# A minibinder against a mycobacterial RelE family toxin

The binder covers a mostly helical face of a type II toxin-antitoxin system RelE family toxin from Mycobacteriaceae. This surface runs from a short strand across two helices and the loop between them, mixing exposed hydrophobic side chains with acidic and basic ones.

Target sequence: MSDLRLDPAVTKFLDGLDAKRFRQLGRRIHDLGRDCYPADARHLSNHPGYRRIDFGEFRICYRVLDDVVHVRLVGRRNDDAVYRTLDRID

Starting design, a 93-residue minibinder: QRRLREIFEELRRQGLSKNAIALIAALVADEEISDEEIAMFLRIAAIAHGRPGVRFRSASELRRAARSDREKYKGRSAEEVAELFRSLLGDDQ

The two are predicted to dock like this:
């Protein structure tokens, strides 16, 4: 299993979830550490090295460096703010 | 209660947020959730709060503590248990 790191924005997002969504999203993030190249991952054209997965209503933006899966952002799929935030921290 | 609350108070002192602990408490109280899933969420919570030195209690230890206090949580939903512990750990009263 790859090492897994979560940025502060992801921490804040998880802290705002009810128990059901925390369970669902936390499991998906953990599974990303076990398989960091799932078939449904997409490259981000404006952010080389970054990948995106959509999971229900959520979008997870991450990258893999030196066997570390670094989850940079999580947001809702229909929220354009995710990409503006990624532009700032990339 | 006393035992589970003490475990969570220690995790709180080690740096886990009260919201993360409340969510874990809700999961631990739910008998349908496996010990392996609880261990996974303990790891996620520690990583999420940037506390690599946090010493985890085992999932089986947490589950055993929750079962000894089960009568206090009987009939409560996961969200009710989460709110109970959120109040207990972060209470400014």
């Amino acid at each position: 299993m790859s090492d897994l790191r979560l940025d502060p924005a992801v921490t804040k997002f998880l802290d705002g979830l009810d128990a059901k969504r925390f369970r669902q999203l936390g499991r998906r993030i953990h599974d990303l550490g076990r398989d960091c190249y799932p078939a449904d991952a997409r490259h981000l054209s404006n952010h080389p090295g970054y990948r995106r997965i959509d999971f229900g209503e959520f979008r997870i933006c991450y990258r893999v460096l030196d066997d570390v899966v670094h989850v940079r952002l999580v947001g809702r799929r229909n929220d354009d703010a995710v990409y503006r935030t990624l532009d700032r921290i990339d | 209660q006393r035992r589970l609350r003490e475990i969570f108070e220690e995790l709180r002192r080690q740096g886990l947020s009260k919201n993360a602990i409340a969510l874990i408490a809700a999961l631990v109280a739910d008998e349908e959730i496996s010990d392996e899933e609880i261990a996974m969420f303990l790891r996620i919570a520690a990583i999420a709060h940037g506390r690599p030195g946090v010493r985890f209690r085992s999932a089986s230890e947490l589950r055993r503590a929750a079962r000894s206090d089960r009568e206090k949580y009987k009939g409560r939903s996961a969200e009710e248990v989460a709110e109970l512990f959120r109040s207990l750990l972060g209470d400014d009263q």

All structures here are models, and every outcome reflects a computed assessment of the interface rather than a measured affinity. Each round makes replacements in the binder and is compared with the parent, the best design up to that point.

## The rim around target Asp15 and Asp18

Round 1 puts lysine in place of Glu79, in helix 5, and predicted affinity is essentially unchanged. The glutamate lies near the like charge of target Asp18 and hydrogen-bonds to the backbone of target Ala19. Lysine makes no lasting contact, and binder Leu27 loses target Phe22. Relief from repulsion may offset these losses. The parent stays.

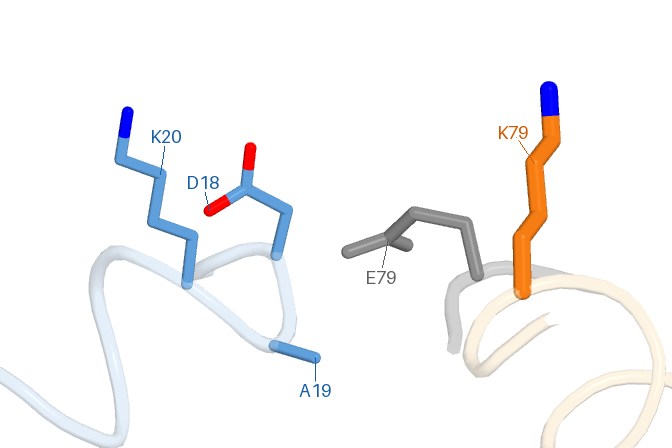
Lysine in place of Glu79 near target Asp18, Ala19 and Lys20, with the old side chain gray, the new one orange and target residues blue. In every panel, a dashed line is a polar contact in that particular model; only those that persist from model to model count as bonds in the text.

Round 2 combines arginine in place of Asn19 (helix 2) with arginine in place of Met40 and leucine in place of Ala48 (both helix 3), and it ranks worse. In the parent these residues meet target Asp15, Arg27 and His30, and Thr11, respectively. The variant cannot be placed reliably and is dropped. Arginine facing target Arg27 is one possible cause among the three changes.

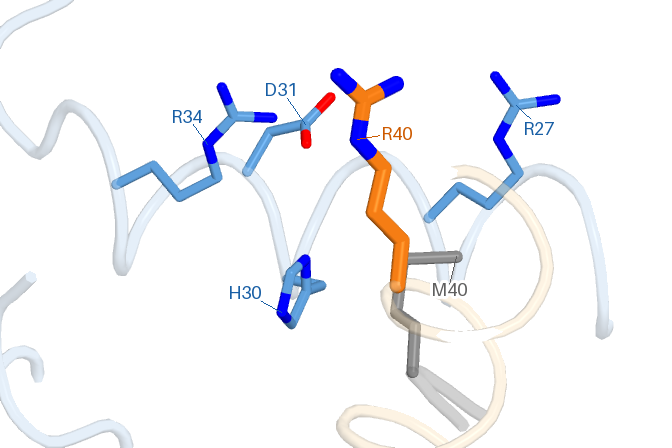
Arginine in place of Met40, with target Arg27, His30, Asp31 and Arg34.

With aspartate in place of Asn19 alone, round 3 is predicted to bind far more tightly and becomes the parent. Both side chains rest against target Asp15. The contacts do not explain the gain, since two neighboring carboxylates would ordinarily repel.

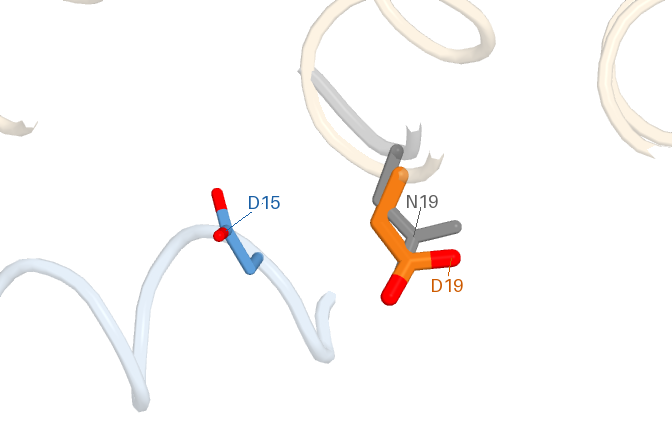
Aspartate in place of Asn19, beside target Asp15.

## Helices 2 and 3 across the target's helical face

Round 4 has valine in place of Leu27 (helix 2) and isoleucine in place of Ala48 (helix 3), and computed binding goes down sharply. The parent's leucine reaches target Phe22 and Arg23, while its alanine sits against target Thr11 with a backbone hydrogen bond. No dependable complex emerges. Valine may be too short or isoleucine too bulky, and both are discarded.

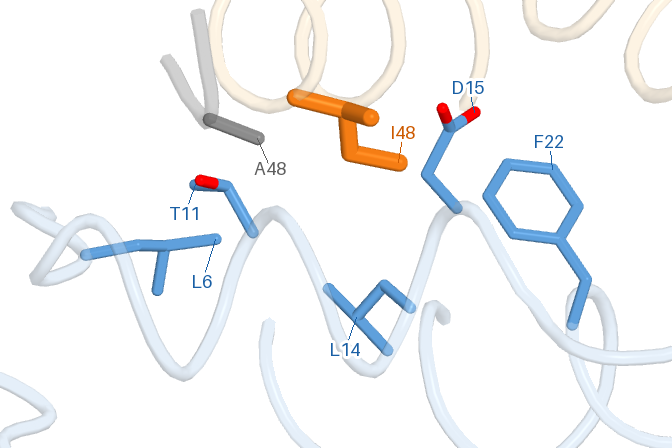
Isoleucine in place of Ala48, among target Leu6, Thr11, Leu14, Asp15 and Phe22.

In round 5, arginine in place of Asp19, phenylalanine in place of Leu23 and arginine in place of Phe41 have a strongly negative predicted effect. Binder Leu23 in helix 2 and Phe41 in helix 3 both cover target Phe22, and Phe41 also meets target Arg23 and Gly26. The variant's position is uncertain. A charge in this hydrophobic center is plausibly costly, though the favorable aspartate is lost too. Nothing is kept.

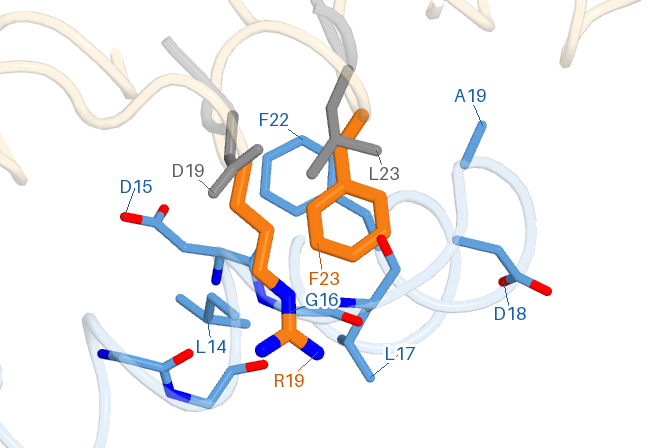
Phenylalanine in place of Leu23 and arginine in place of Asp19, laid onto the parent's pose near target Asp15, Asp18, Ala19 and Phe22.

Round 6 tries serine in place of Met40 and ranks far worse. Methionine lies along target Arg27 and His30, and with serine the model finds no convincing arrangement. This single replacement suggests that the long, flexible side chain supplies coverage a small polar one cannot. Met40 stays.

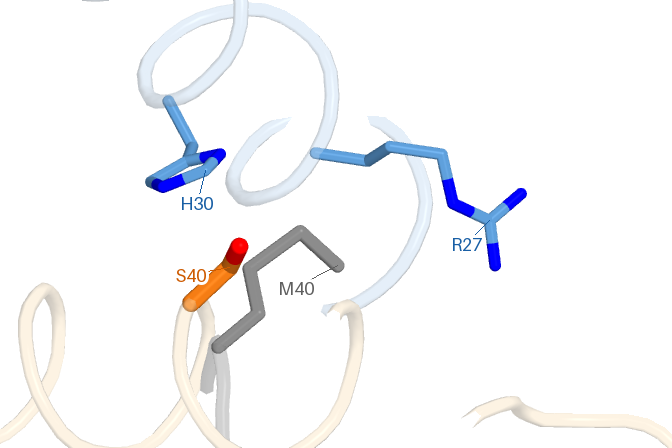
Serine in place of Met40, opposite target Arg27 and His30.

Predicted affinity is lower in round 7, with lysine in place of Leu23, leucine in place of Ala26 and isoleucine in place of Met40. Lysine retains the contacts with target Asp18, Ala19 and Phe22 and adds hydrogen bonds to the backbone of target Asp15 and Leu17. Leu26, in helix 2, firms up a faint contact with target Ala19. Ile40 keeps methionine's partners, but binder Phe41 loses target Gly26. The new bonds may not repay the cost of burying a charge, and the set is dropped.

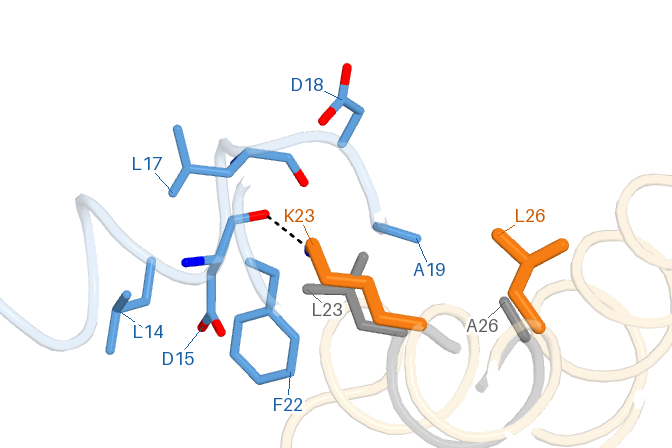
Lysine in place of Leu23 and leucine in place of Ala26, near target Asp15, Leu17, Asp18, Ala19 and Phe22.

## The strand edge and the patch around target Phe22

Round 8, with glutamate in place of Ile47 and leucine in place of Ala48, is predicted to bind far more weakly. Binder Ile47, in helix 3, covers target Leu4, Arg5 and Leu6 on the strand. The variant has no trustworthy placement and is set aside. A carboxylate probably suits those leucines poorly, and leucine may crowd target Thr11.

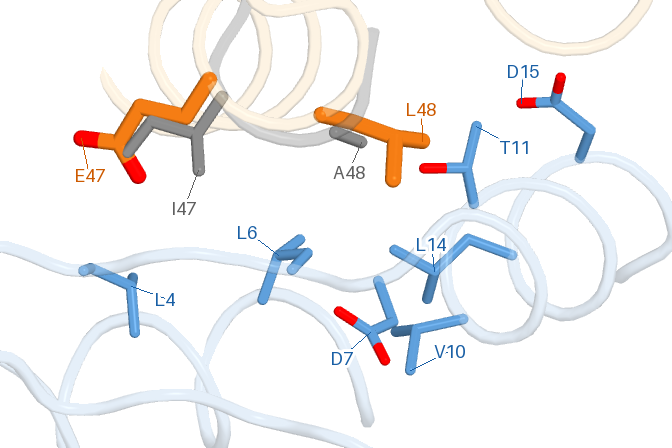
Glutamate in place of Ile47 and leucine in place of Ala48, laid onto the parent's pose near target Leu4, Leu6 and Thr11.

Computed binding goes up in round 9, which puts leucine in place of Ala20 and isoleucine in place of Leu23, both in helix 2. The alanine only grazes target Asp15, whereas leucine reaches target Phe22. Ile23 keeps target Ala19 and Phe22 but gives up Asp18. The pair probably fits better around the aromatic ring, and it becomes the parent.

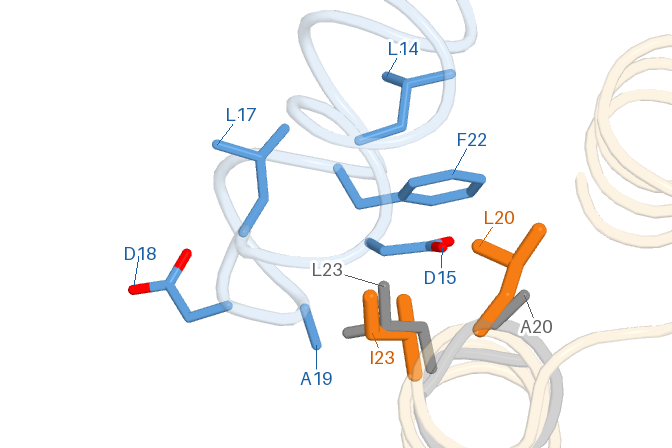
Leucine in place of Ala20 and isoleucine in place of Leu23, with target Asp15, Asp18, Ala19 and Phe22.

## Helix 3, from target Arg23 to Thr11

Round 10 introduces arginine in place of Glu37 and glutamine in place of His49, and it ranks far worse. Glu37 forms salt bridges with target Arg23 and Arg27, while His49 only brushes target Thr11 and Asp15. No reliable complex is predicted. The charge reversal is the likelier culprit, although it is not tested alone. The parent stands.

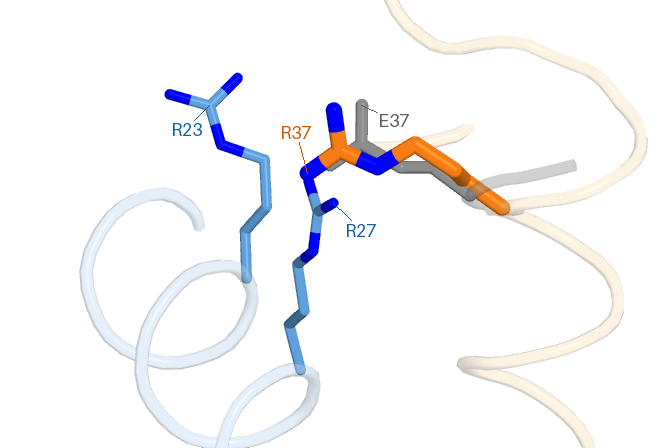
Arginine in place of Glu37, facing target Arg23 and Arg27.

For round 11, lysine in place of Arg43 and proline in place of Ala48, the predicted effect is negative. Position 43 loses a marginal contact with target His30, and position 48 leaves target Thr11. Binder Ile47 also loses target Leu4 and Leu6, although binder Ile24 gains target Phe22. Proline may distort this end of the helix. Neither replacement is kept.

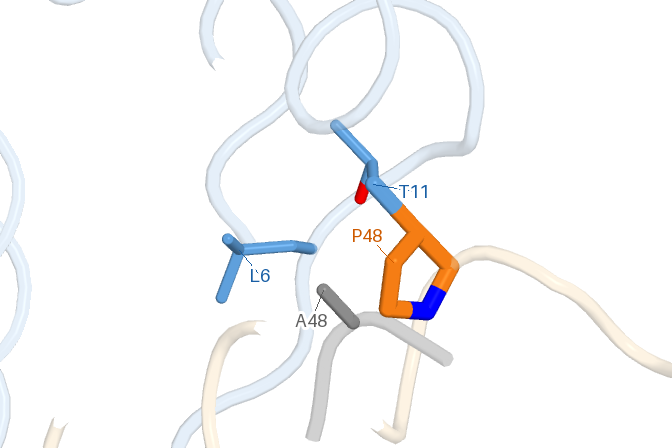
Proline in place of Ala48, near target Leu6 and Thr11.

Round 12 brings phenylalanine in place of Leu20, glutamate in place of Met40 and leucine in place of Ile47, and predicted affinity is much lower. Phe20 adds target Leu14 and Asp15 to the Phe22 contact, while binder Phe41 gains target Arg27 and binder Ile44 gains target Phe22. Leu47, however, loses target Arg5. Glu40 keeps target His30 but loses Arg27, forming no salt bridge despite the opposite charge. Extra contacts evidently need not improve the fit, and the variant is discarded.

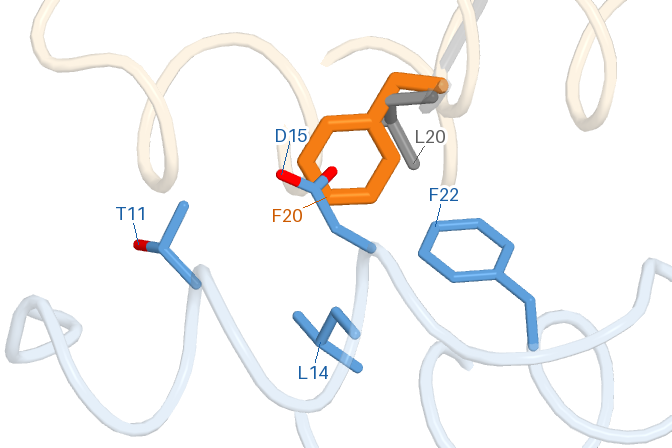
Phenylalanine in place of Leu20, among target Thr11, Leu14, Asp15 and Phe22.

## Helix 2 and the loop before it

Round 13 uses threonine in place of Ser17 (loop) and isoleucine in place of Ala78 (helix 5), and computed binding goes down. Threonine preserves the hydrogen bond to target Asp15, and isoleucine presses on target Ala19, which alanine hardly reaches. Binder Glu79 gains contacts with target Asp18 and Ala19, including a backbone hydrogen bond, while binder Asp19 leaves target Asp15. The binder may have shifted unfavorably, and the pair is dropped.

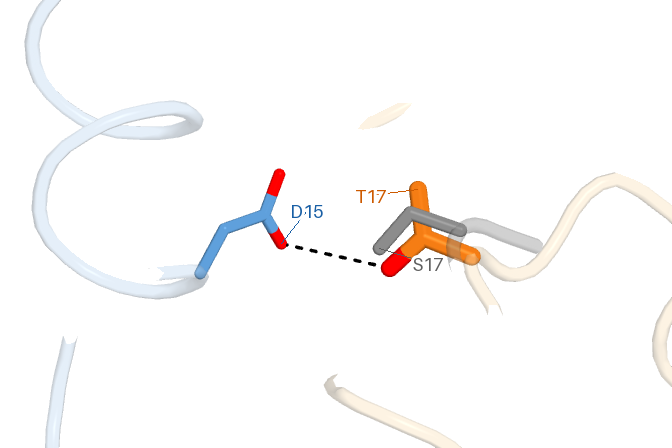
Threonine in place of Ser17, beside target Asp15.

With tyrosine in place of Leu20 and glutamine in place of Arg43, round 14 is predicted to bind more weakly. Tyrosine still meets target Phe22, and glutamine gains a hydrogen bond to target His30. But binder Ser17 loses its bond to target Asp15, and binder Ile23 loses target Ala19. The larger ring may push helix 2 outward. The parent is retained.

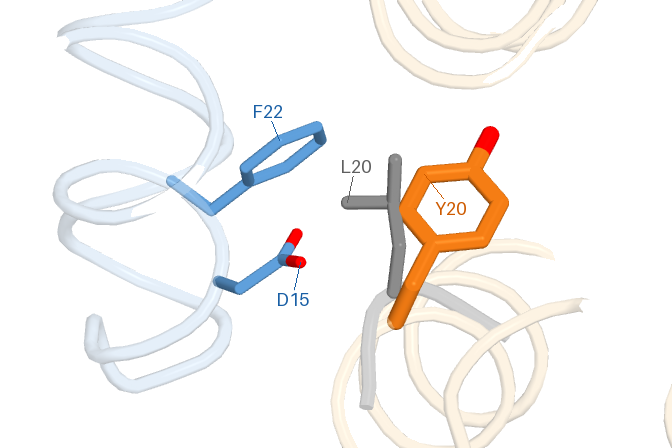
Tyrosine in place of Leu20, with target Asp15 and Phe22.

Round 15 pairs tyrosine in place of Leu20 with tyrosine in place of Ile23 and ranks far worse. Both original side chains touch target Phe22, and the variant cannot be positioned with confidence. Two rings probably overfill this space, consistent with the other aromatic variants at these positions. Neither is carried forward.

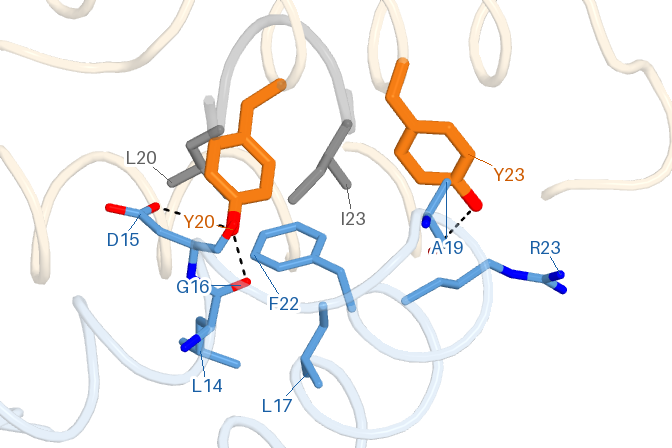
Tyrosines in place of Leu20 and Ile23, around target Leu14, Asp15, Ala19 and Phe22.

## The periphery and the rim near target Asp15

Leucine in place of Val54, in round 16, leaves computed binding about level. Neither side chain makes a persistent target contact from this loop, which likely explains the indifference. Valine stays.

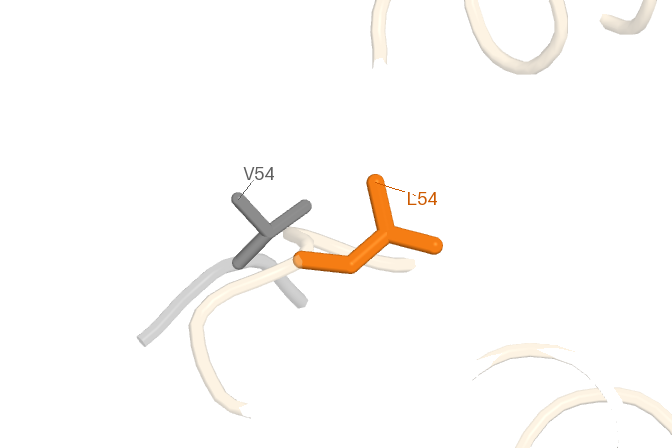
Leucine in place of Val54, with no target residue near enough to be drawn.

Round 17 puts serine in place of His49, in helix 3, and the predicted effect is positive. Serine gives up histidine's faint contacts with target Thr11 and Asp15. Meanwhile binder Leu20 gains target Leu14 and Asp15, and binder Asp19 lies close to the like charge of target Asp15. Removing the ring may let helix 2 settle nearer the target. This becomes the parent.

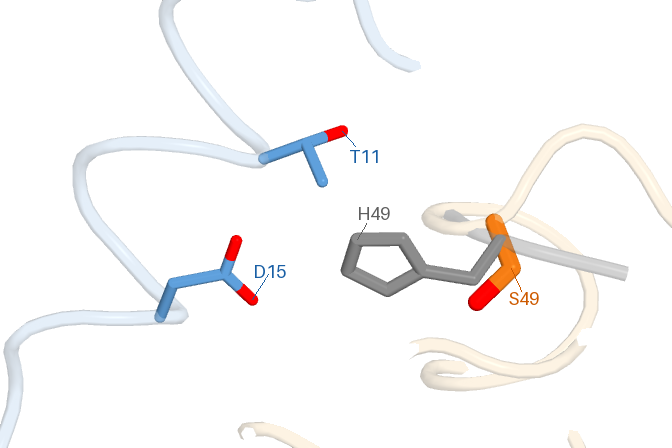
Serine in place of His49, near target Thr11 and Asp15.

Round 18 combines asparagine in place of Ser17, valine in place of Ile23 and asparagine in place of Glu79, and it is predicted to bind more tightly. Asn17 keeps the hydrogen bond to target Asp15, and Val23 still touches target Ala19 and Phe22. Asn79 removes a like charge near target Asp18 and bonds to the backbone of target Ala19. Binder Ile24 gains target Phe22 as binder Leu27 loses it, and binder Ile33 loses target Arg23. The three replacements share the credit and are all kept.

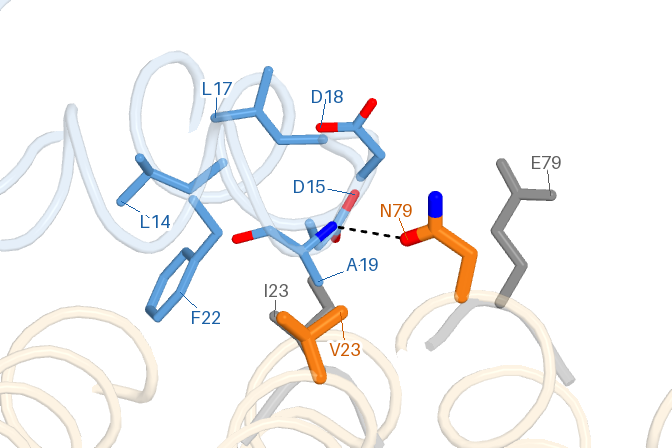
Valine in place of Ile23 and asparagine in place of Glu79, near target Asp15, Asp18, Ala19 and Phe22.

## The whole interface

The round 18 design is the best overall. It ranks far better than the start and has a confidently modelled interface, carrying Asn17, Asp19, Leu20, Val23, Ser49 and Asn79.

Final design: QRRLREIFEELRRQGLNKDLIAVIAALVADEEISDEEIAMFLRIAAIASGRPGVRFRSASELRRAARSDREKYKGRSANEVAELFRSLLGDDQ

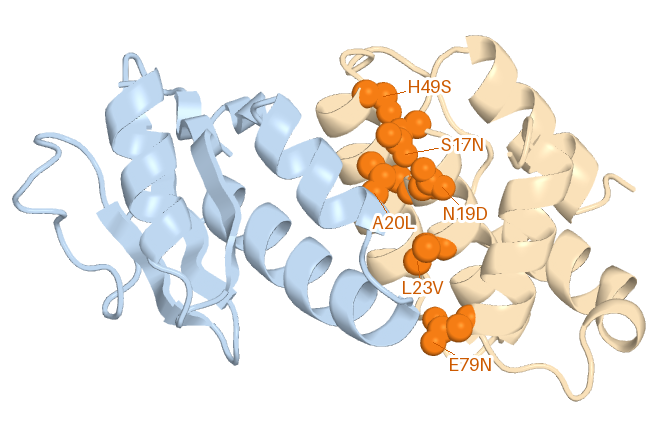
The final complex, with the target pale blue, the binder pale orange and side chains that differ from the start as orange spheres.

The predictions favor a hydrophobic cluster around target Phe22, made of binder Leu20, a compact aliphatic residue at 23, Ile24 and Phe41. Along helix 3 they favor keeping Glu37 against target Arg23 and Arg27, Met40 across target Arg27 and His30, Ile47 on the strand's leucines and the small Ala48 against target Thr11. At the rim they favor a hydrogen-bond donor at binder position 17 for target Asp15, aspartate at 19 despite its charge, and serine at 49. A neutral amide at 79, bonded to the target's backbone, also belongs to the best combination.

The predictions disfavor shortening Met40 to serine. They also argue against aromatic rings at binder positions 20 and 23, bulk or proline at 48, a positive charge at 37, and charged residues at 23, 40, 41 or 47, though these cautions all come from combined replacements.